A Helical Minibinder Against a Mannose-6-Phosphate Isomerase Domain Protein

The starting design, an 86-residue minibinder, lay with its second and third helices against a Cytophagales protein containing a mannose-6-phosphate isomerase type II C-terminal domain. All structures and judgments of binding described here were computed, and none was checked by experiment.

Target sequence: MKSKAKTYTRNDVNVYKDSGSWGQFEQYCHKEPCTVKLINIKAGKELSLQYHENRSEFWKIISGDPILVIGDMIIEGQKDDEFFIPTLTEHQIITQGKPATILEIAYGVFEEADTERSIKESTSV

Starting design: MSLEEEIEELREAFEELMEVAEELGVTDEEFLERLRIIARDYRLFMRLAREGEQSERTLRILLRAIKRAIRRLIRAMRESYRRERR

The two are predicted to dock like this:
């Protein structure tokens, strides 16, 4: 099982965690601009290889077993794997025989001009 | 180009990467870490290619990602280790 995905950590996002007898929570955004998406990708598809100059992203795999390209790393993704994608880091999602759903939290103000595509097949992320 | 031919080109590119790193005497930890990442990805790719569970389209995307990483690292190492100082 290739369940342990490495966080690409060039610029860290501070996840706040709090716990007690009741349980715990993890806080991914606090009083800062962010855009939250669920990205649903059909089986056998890929999104464009892209990067951003002025925003970083957090990804969590909600379902599926996509292959991820993050910087120089190729990762076999599994449900609940989490990744931080710093600015200027190329990233791409490739689905196999199953569709995938990925939670994306983008930190900063979203701008269409802040997206660069490195390979031809284009999809909004 | 056939997938088999592209895989052979990847193998050759990986061998070139190792040769260049050795020739230049690379000791910078940043470059060594990038070499380790590429080597890991190369081994993962070769396993995926052997297993036959991935489509040719997926395998081509992956091998091309590794080739890009190789070419970029070779260029970076050569620029860093050229005879003249910056």
């Amino acid at each position: 099982m290739k369940s342990k995905a490495k966080t690409y950590t060039r610029n860290d996002v501070n996840v706040y965690k709090d716990s007690g007898s009741w349980g715990q929570f993890e806080q991914y955004c606090h009083k800062e601009p962010c855009t939250v998406k669920l990205i649903n990708i059909k089986a056998g598809k890929e999104l464009s290889l892209q990067y951003h100059e002025n925003r970083s992203e957090f990804w969590k795999i909600i379902s599926g077993d996509p292959i991820l390209v993050i910087g120089d790393m190729i990762i076999e993704g599994q449900k609940d794997d989490e990744f931080f994608i710093p600015t200027l880091t190329e990233h791409q999602i490739i689905t196999q025989g199953k569709p995938a759903t990925i939670l994306e939290i983008a930190y900063g103000v979203f701008e269409e001009a802040d997206t660069e595509r490195s390979i031809k097949e284009s999809t909004s992320v | 180009m056939s997938l088999e031919e592209e895989i052979e080109e990847l193998r050759e590119a990986f061998e070139e990467l190792m040769e260049v790193a050795e020739e230049l005497g690379v000791t910078d930890e940043e470059f060594l870490e990038r070499l380790r990442i590429i080597a890991r990805d190369y081994r993962l790719f070769m396993r995926l290619a052997r297993e036959g569970e991935q489509s040719e389209r997926t395998l081509r995307i992956l091998l091309r990602a590794i080739k890009r990483a190789i070419r970029r690292l070779i260029r970076a190492m050569r620029e860093s280790y050229r005879r003249e100082r910056r």

From helix 2, Ile37, Asp41 and Leu44 followed the target's Asp72, Met73, Ile74 and Glu76, with Asp41 hydrogen bonding to the Ile74 backbone. From helix 3, Thr58, Ile61, Leu62 and Ile66 covered the target's strand residues Ile67, Ile74 and Ile94. Binder Arg47, Arg57 and Arg72 formed salt bridges with target Glu76, Glu46 and Glu90, respectively, and Gln54, in the connecting loop, hydrogen bonded to target Gln96. Every edit was made in the binder, on the best design so far, called the template.

1. With tyrosine in place of Leu48, valine in place of Thr58 and asparagine in place of Ile66, the predicted outcome was an improvement. Leu48 had only grazed target Ile67 and Glu76, whereas tyrosine packed against the first and hydrogen bonded to the second, a plausible fit for a ring with a polar tip. Val58 kept the contact with target Ile94, and Asn66 largely withdrew from target Ile74. The edits could not be credited separately, and all three entered the template.

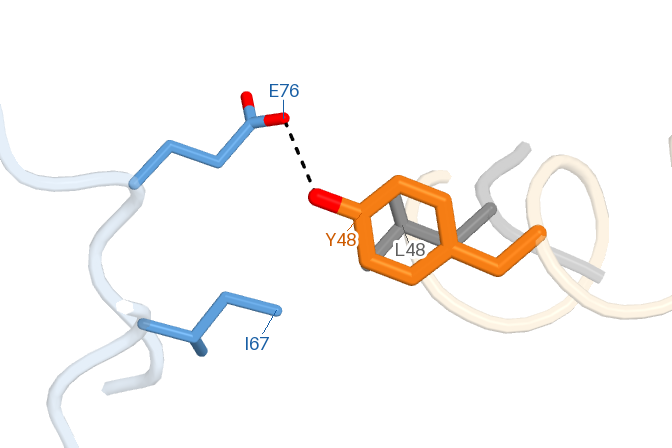
Tyrosine in place of Leu48 near target Ile67 and Glu76, with the old side chain gray, the new one orange and target residues blue. Only one of the repeated predictions is pictured each time, with dashes for its possible hydrogen bonds; the discussion ignores those that don't recur across predictions.

2. In the design with glutamate in place of Arg34, isoleucine in place of Arg36 and valine in place of Ile61, the predicted hold was far weaker. No reliable pose emerged. Arg34 had paired with target Asp72, which glutamate might repel, and Ile61 had packed against target Glu46 and Ile94. Arg36 had made no stable contact.

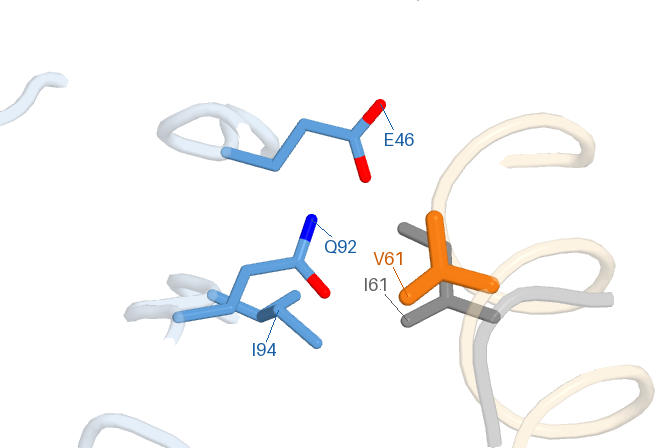
Valine in place of Ile61, with target Glu46, Gln92 and Ile94.

3. Incorporating glutamine in place of both Glu30 and Arg36, and leucine in place of Arg72, was predicted to reduce affinity sharply. Positions 30 and 36 had no lasting contact before or after. Binder Arg72 had formed salt bridges with target Asp72 and Glu90, and their loss with uncharged leucine was the likeliest cause.

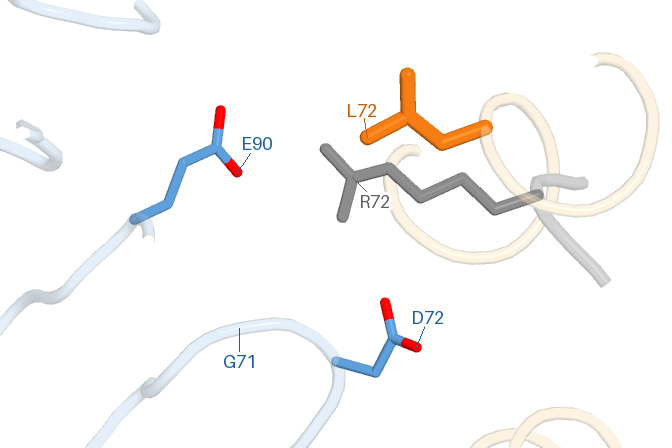
Leucine in place of Arg72, with target Gly71, Asp72 and Glu90.

4. Glutamine in place of both Arg40 and Arg68, with valine in place of Leu62, appeared to impair predicted binding severely. The binder could not be placed with confidence. Arg40 had hydrogen bonded to the target's Ile74 backbone, Leu62 had covered target Ile67 and Ile74, and Arg68 had paired with target Glu90. Lost charge, reduced bulk or both could have been responsible.

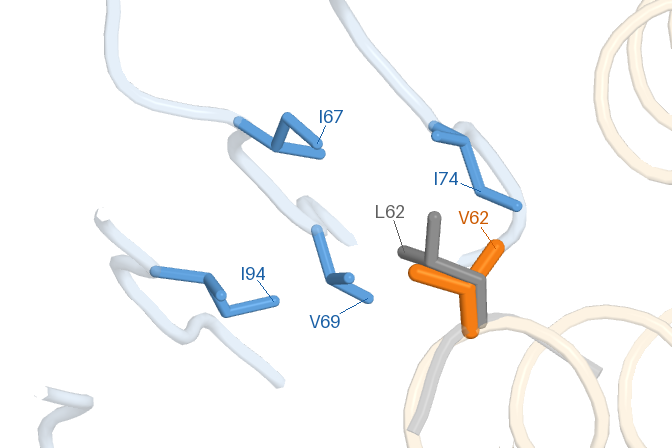
Valine in place of Leu62, overlaid on the earlier pose, with target Ile67, Val69, Ile74 and Ile94.

5. With aspartate in place of Glu33, serine in place of Arg40 and asparagine in place of Val58, the design ranked far below the template in predicted binding. Again there was no dependable pose. Glu33 had held no regular partner, but serine probably lacked Arg40's reach to the target backbone, and asparagine put a polar amide where valine had met the target's nonpolar Ile94.

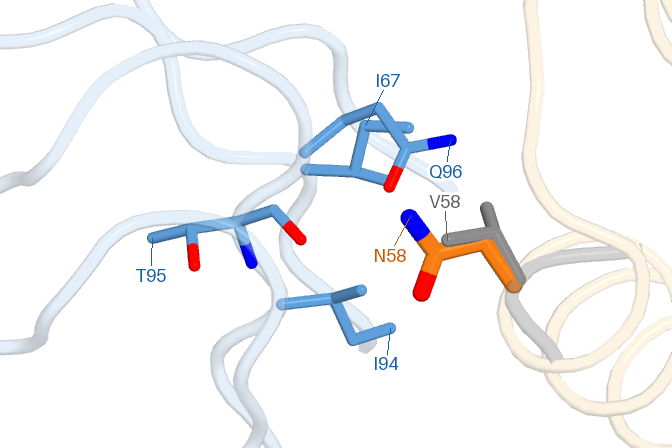
Asparagine in place of Val58, overlaid on the earlier pose, with target Ile67, Ile94, Thr95 and Gln96.

6. With asparagine in place of Asp41, predicted engagement of the target intensified. Asparagine kept the packing and backbone hydrogen bond at target Ile74 and added a bond to the backbone of target Asp72. An amide can both donate and accept hydrogen bonds, which probably suited this exposed backbone, and it brings no negative charge to an acidic neighborhood. Binder Arg72 also reached the target's Gly71 backbone, while Arg40 and Leu62 let go of target Ile74. This design became the template.

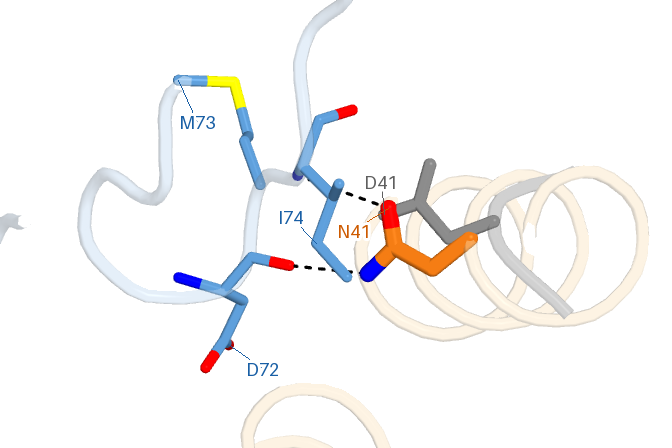
Asparagine in place of Asp41, with target Asp72, Met73 and Ile74.

7. The predicted outcome of lysine in place of Arg40, aspartate in place of Gln54 and valine in place of Ala65 was a loss. Position 40 remained without a stable partner, and Val65 touched target Val69 and Ile74 as alanine had. Asp54 gave up the hydrogen bond to target Gln96. Elsewhere, binder Arg34 parted from target Asp72 and binder Arg72 from target Gly71, so no single cause stood out.

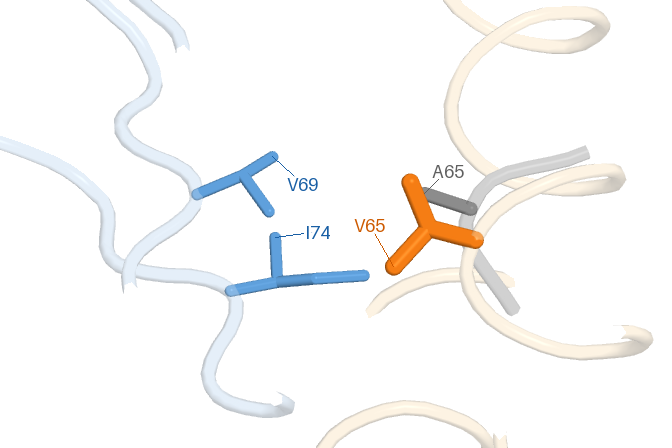
Valine in place of Ala65, with target Val69 and Ile74.

8. In the design with isoleucine in place of Leu62, methionine in place of Asn66 and glutamate in place of Arg72, the modelled hold was much weaker. Ile62 and Met66 both gained packing against target Ile74. Glu72, however, lost the arginine's bonds to target Gly71, Asp72 and Glu90. Reversing the charge near two carboxylates probably outweighed the added nonpolar contact.

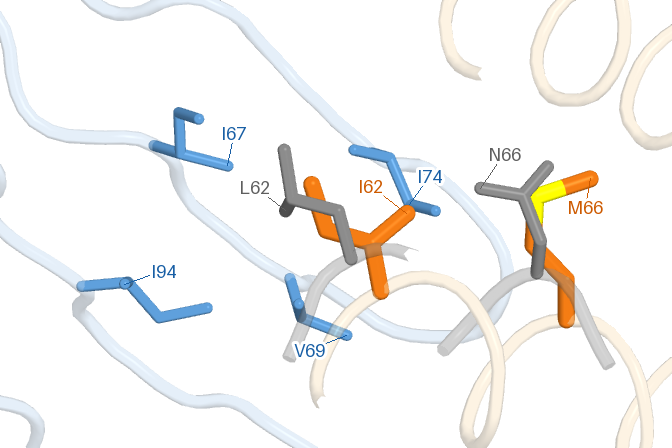
Isoleucine in place of Leu62 and methionine in place of Asn66, with target Ile67, Val69, Ile74 and Ile94.

9. Incorporating histidine in place of Arg40, phenylalanine in place of Leu44 and leucine in place of Arg57 was expected to lower affinity greatly. His40 made no stable contact. Phe44 extended its packing from target Glu76 to Ile67 and Ile74, but binder Arg47 and Tyr48 both lost Glu76, perhaps displaced by the ring. Leu57 also forfeited the salt bridge to target Glu46.

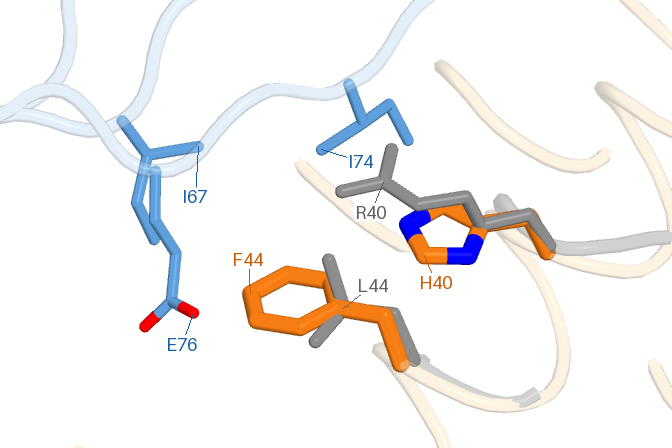
Phenylalanine in place of Leu44 and histidine in place of Arg40, with target Ile67, Ile74 and Glu76.

10. Proline in place of Met1 appeared to have essentially no effect on predicted binding. Neither residue engaged the target from the binder's amino terminus. Binder Ile37 and Arg57 picked up contacts with target Asp72 and Lys45, respectively, without evident benefit, and the edit was not kept.

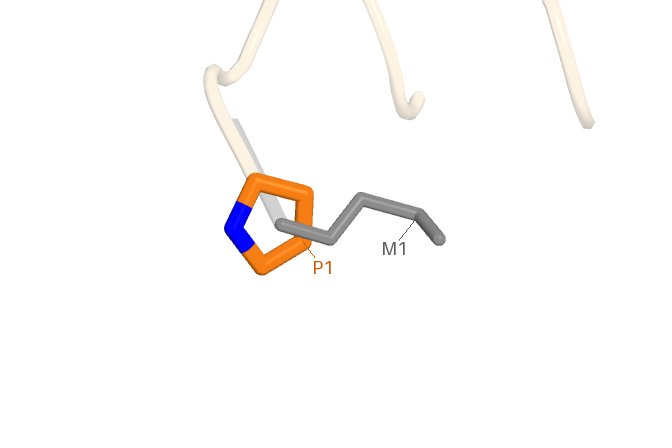
Proline in place of Met1, with no target residue near enough to show.

11. With arginine in place of Asn41, glutamine in place of Tyr48 and tryptophan in place of Leu62, the design ranked well below the template as a predicted binder, by a large margin. No convincing pose was found. The edits removed the amide that bonded to the target backbone and the ring spanning target Ile67 and Glu76, and the bulky tryptophan may have crowded Ile67.

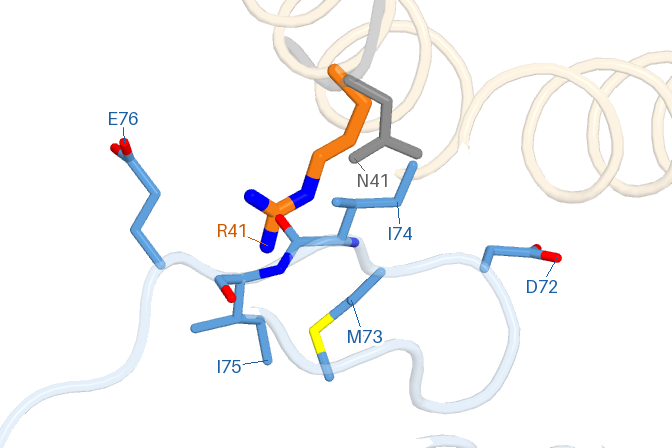
Arginine in place of Asn41, overlaid on the earlier pose, with target Asp72 through Glu76.

12. With isoleucine in place of Asn41, predicted engagement faded sharply. Isoleucine still packed against target Ile74, but both backbone hydrogen bonds disappeared, as did the contacts of binder Leu62 with target Ile67 and binder Ala65 with target Val69. This lone edit suggested that position 41 needed polar groups to satisfy the backbone it covered.

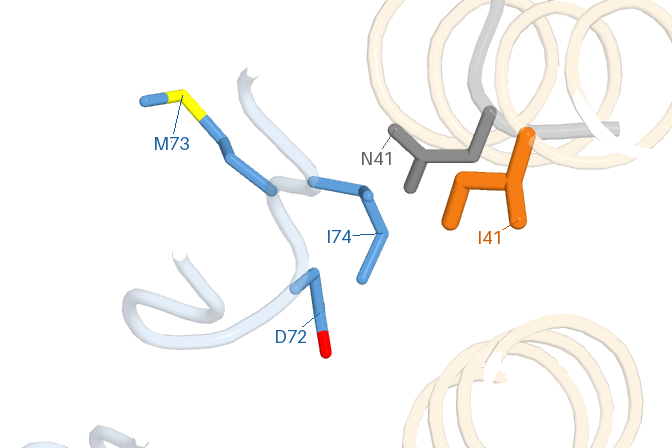
Isoleucine in place of Asn41, with target Asp72, Met73 and Ile74.

13. The computed outcome of leucine in place of Arg72, made alone, was a large loss. The salt bridges to target Asp72 and Glu90 and the hydrogen bond to the target's Gly71 backbone all vanished, and leucine found no partner. These loop residues apparently called for a long, positively charged donor, consistent with designs 3 and 8.

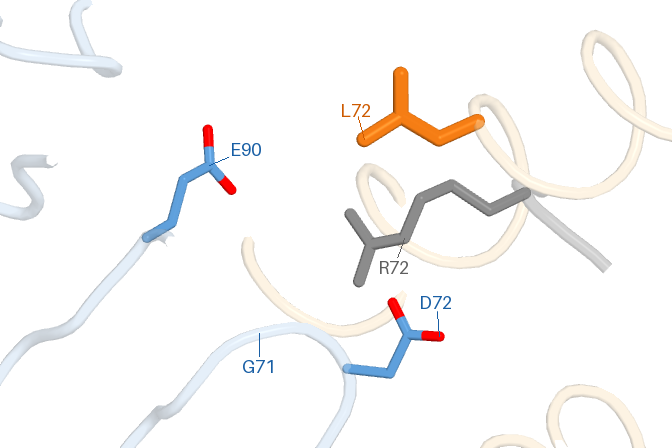
Leucine in place of Arg72, with target Gly71, Asp72 and Glu90.

14. In the design with isoleucine in place of Phe45, serine in place of Glu53 and alanine in place of Gln54, the predicted hold was stronger. Ile45 packed against target Ile74, which phenylalanine had not consistently touched. Ser53 and Ala54 only brushed target Gln96, and Gln54's hydrogen bond was lost, but binder Val58 now packed against Gln96 and Leu62 regained target Ile74. Smaller side chains may have let the helices settle closer, although no edit was tested alone. All three passed into the template.

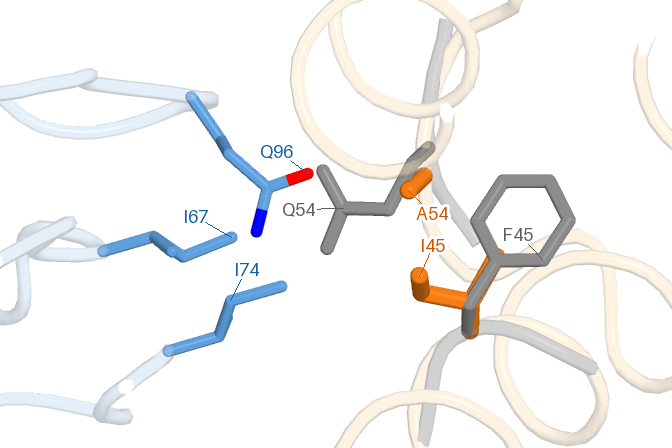
Alanine in place of Gln54 and isoleucine in place of Phe45, with target Ile67, Ile74 and Gln96.

15. Incorporating valine in place of both Ile45 and Ile61, and leucine in place of Arg72, was predicted to cut affinity steeply. Val45 scarcely reached target Ile74, and Val61 kept target Ile94 but lost Glu46. Leu72 again lacked all of the arginine's polar bonds. Since that edit had been very costly alone, the valines' share remained uncertain.

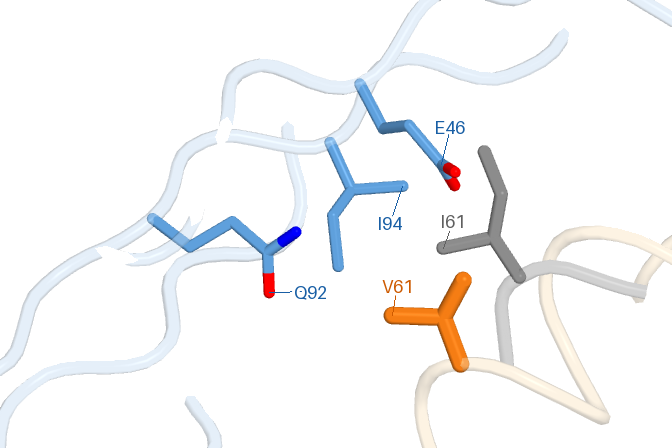
Valine in place of Ile61, with target Glu46, Gln92 and Ile94.

16. Phenylalanine in place of Tyr48, alanine in place of Val58 and glutamine in place of Asn66 appeared to impair modelled binding greatly. Phe48 preserved the packing but had no hydroxyl to bond to target Glu76. Ala58 fell back from target Ile94 and Gln96, while Gln66, like asparagine, only skimmed target Ile74. Binder Arg34 and Arg68 also lost their salt bridges, so several small losses may have accumulated.

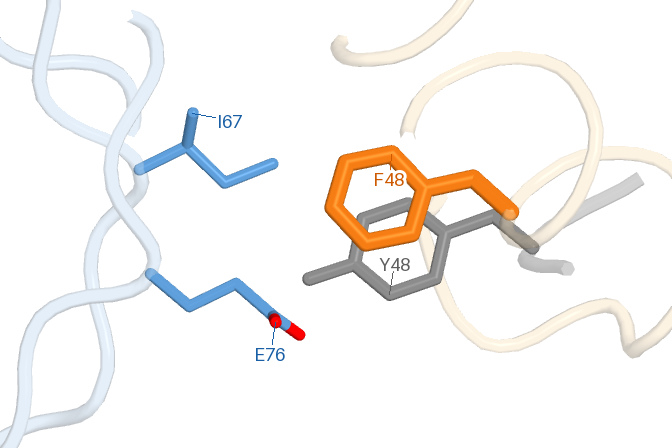
Phenylalanine in place of Tyr48, with target Ile67 and Glu76.

17. With leucine in place of Arg68, the design ranked below the template in predicted binding. The salt bridge to target Glu90 disappeared, and binder Arg72, one helical turn away, lost its bonds to target Gly71 and Asp72. The two arginines seemed to work together in holding this end of helix 3.

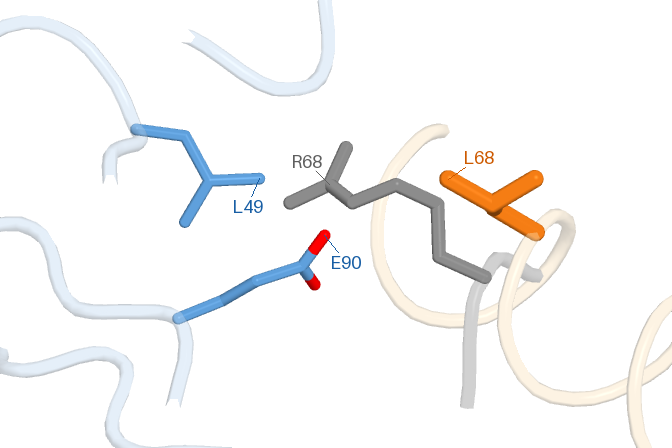
Leucine in place of Arg68, with target Leu49 and Glu90.

18. With histidine in place of both Arg57 and Arg72, and threonine in place of Val58, predicted engagement faded. Arg57 had packed against target Gly44 and Lys45, paired with Glu46 and bonded to the Thr95 backbone; histidine kept only a hydrogen bond to Glu46. Thr58 loosened from target Ile94 and Gln96, and His72 merely grazed target Glu90. Shorter and mostly neutral, histidine was probably a poor substitute for arginine.

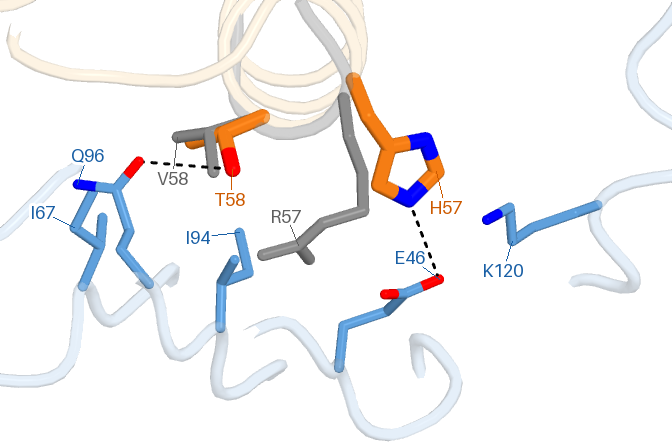
Histidine in place of Arg57 and threonine in place of Val58, the old binder overlaid on the new pose, with target Glu46, Ile67, Ile94, Gln96 and Lys120.

19. The predicted outcome of phenylalanine in place of Leu62 was a loss. Both side chains packed against target Ile67 and Ile74, so the contacts did not explain the difference. The rigid ring may simply have fitted less well.

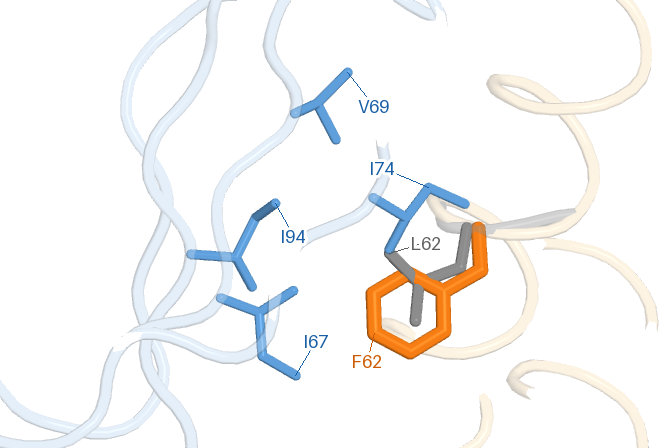
Phenylalanine in place of Leu62, with target Ile67, Val69, Ile74 and Ile94.

Design 14 was the best overall, with a confidently modelled interface and predicted binding far better than at the start. It carried Asn41, Ile45, Tyr48, Ser53, Ala54, Val58 and Asn66.

Final design: MSLEEEIEELREAFEELMEVAEELGVTDEEFLERLRIIARNYRLIMRYAREGSASERVLRILLRANKRAIRRLIRAMRESYRRERR

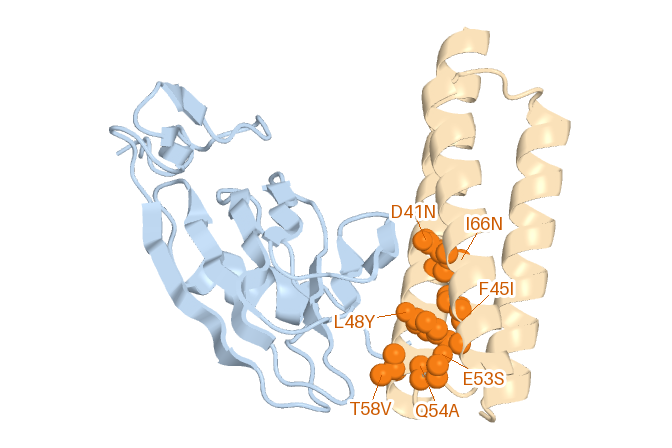
The final complex, with the target pale blue, the binder pale orange and side chains that differ from the start as orange spheres.

The predictions favored a nonpolar center surrounded by well-placed polar groups. Medium aliphatic side chains at binder positions 45, 58, 61 and 62 covered the target's Ile67, Ile74 and Ile94, with Tyr48 bridging target Ile67 and Glu76, though most of this evidence came from combined edits. Single edits spoke most clearly for asparagine at binder position 41, against the backbone of target Asp72 and Ile74, and for arginine at binder positions 68 and 72, facing the loops bearing target Asp72 and Glu90. Binder Arg34, Arg47 and Arg57 completed the rim by pairing with target Asp72, Glu76 and Glu46, respectively. The predictions disfavored a nonpolar residue at 41, an aromatic ring at 62, and neutral or acidic replacements for the salt-bridging arginines that were varied; added packing did not make up for lost polar bonds.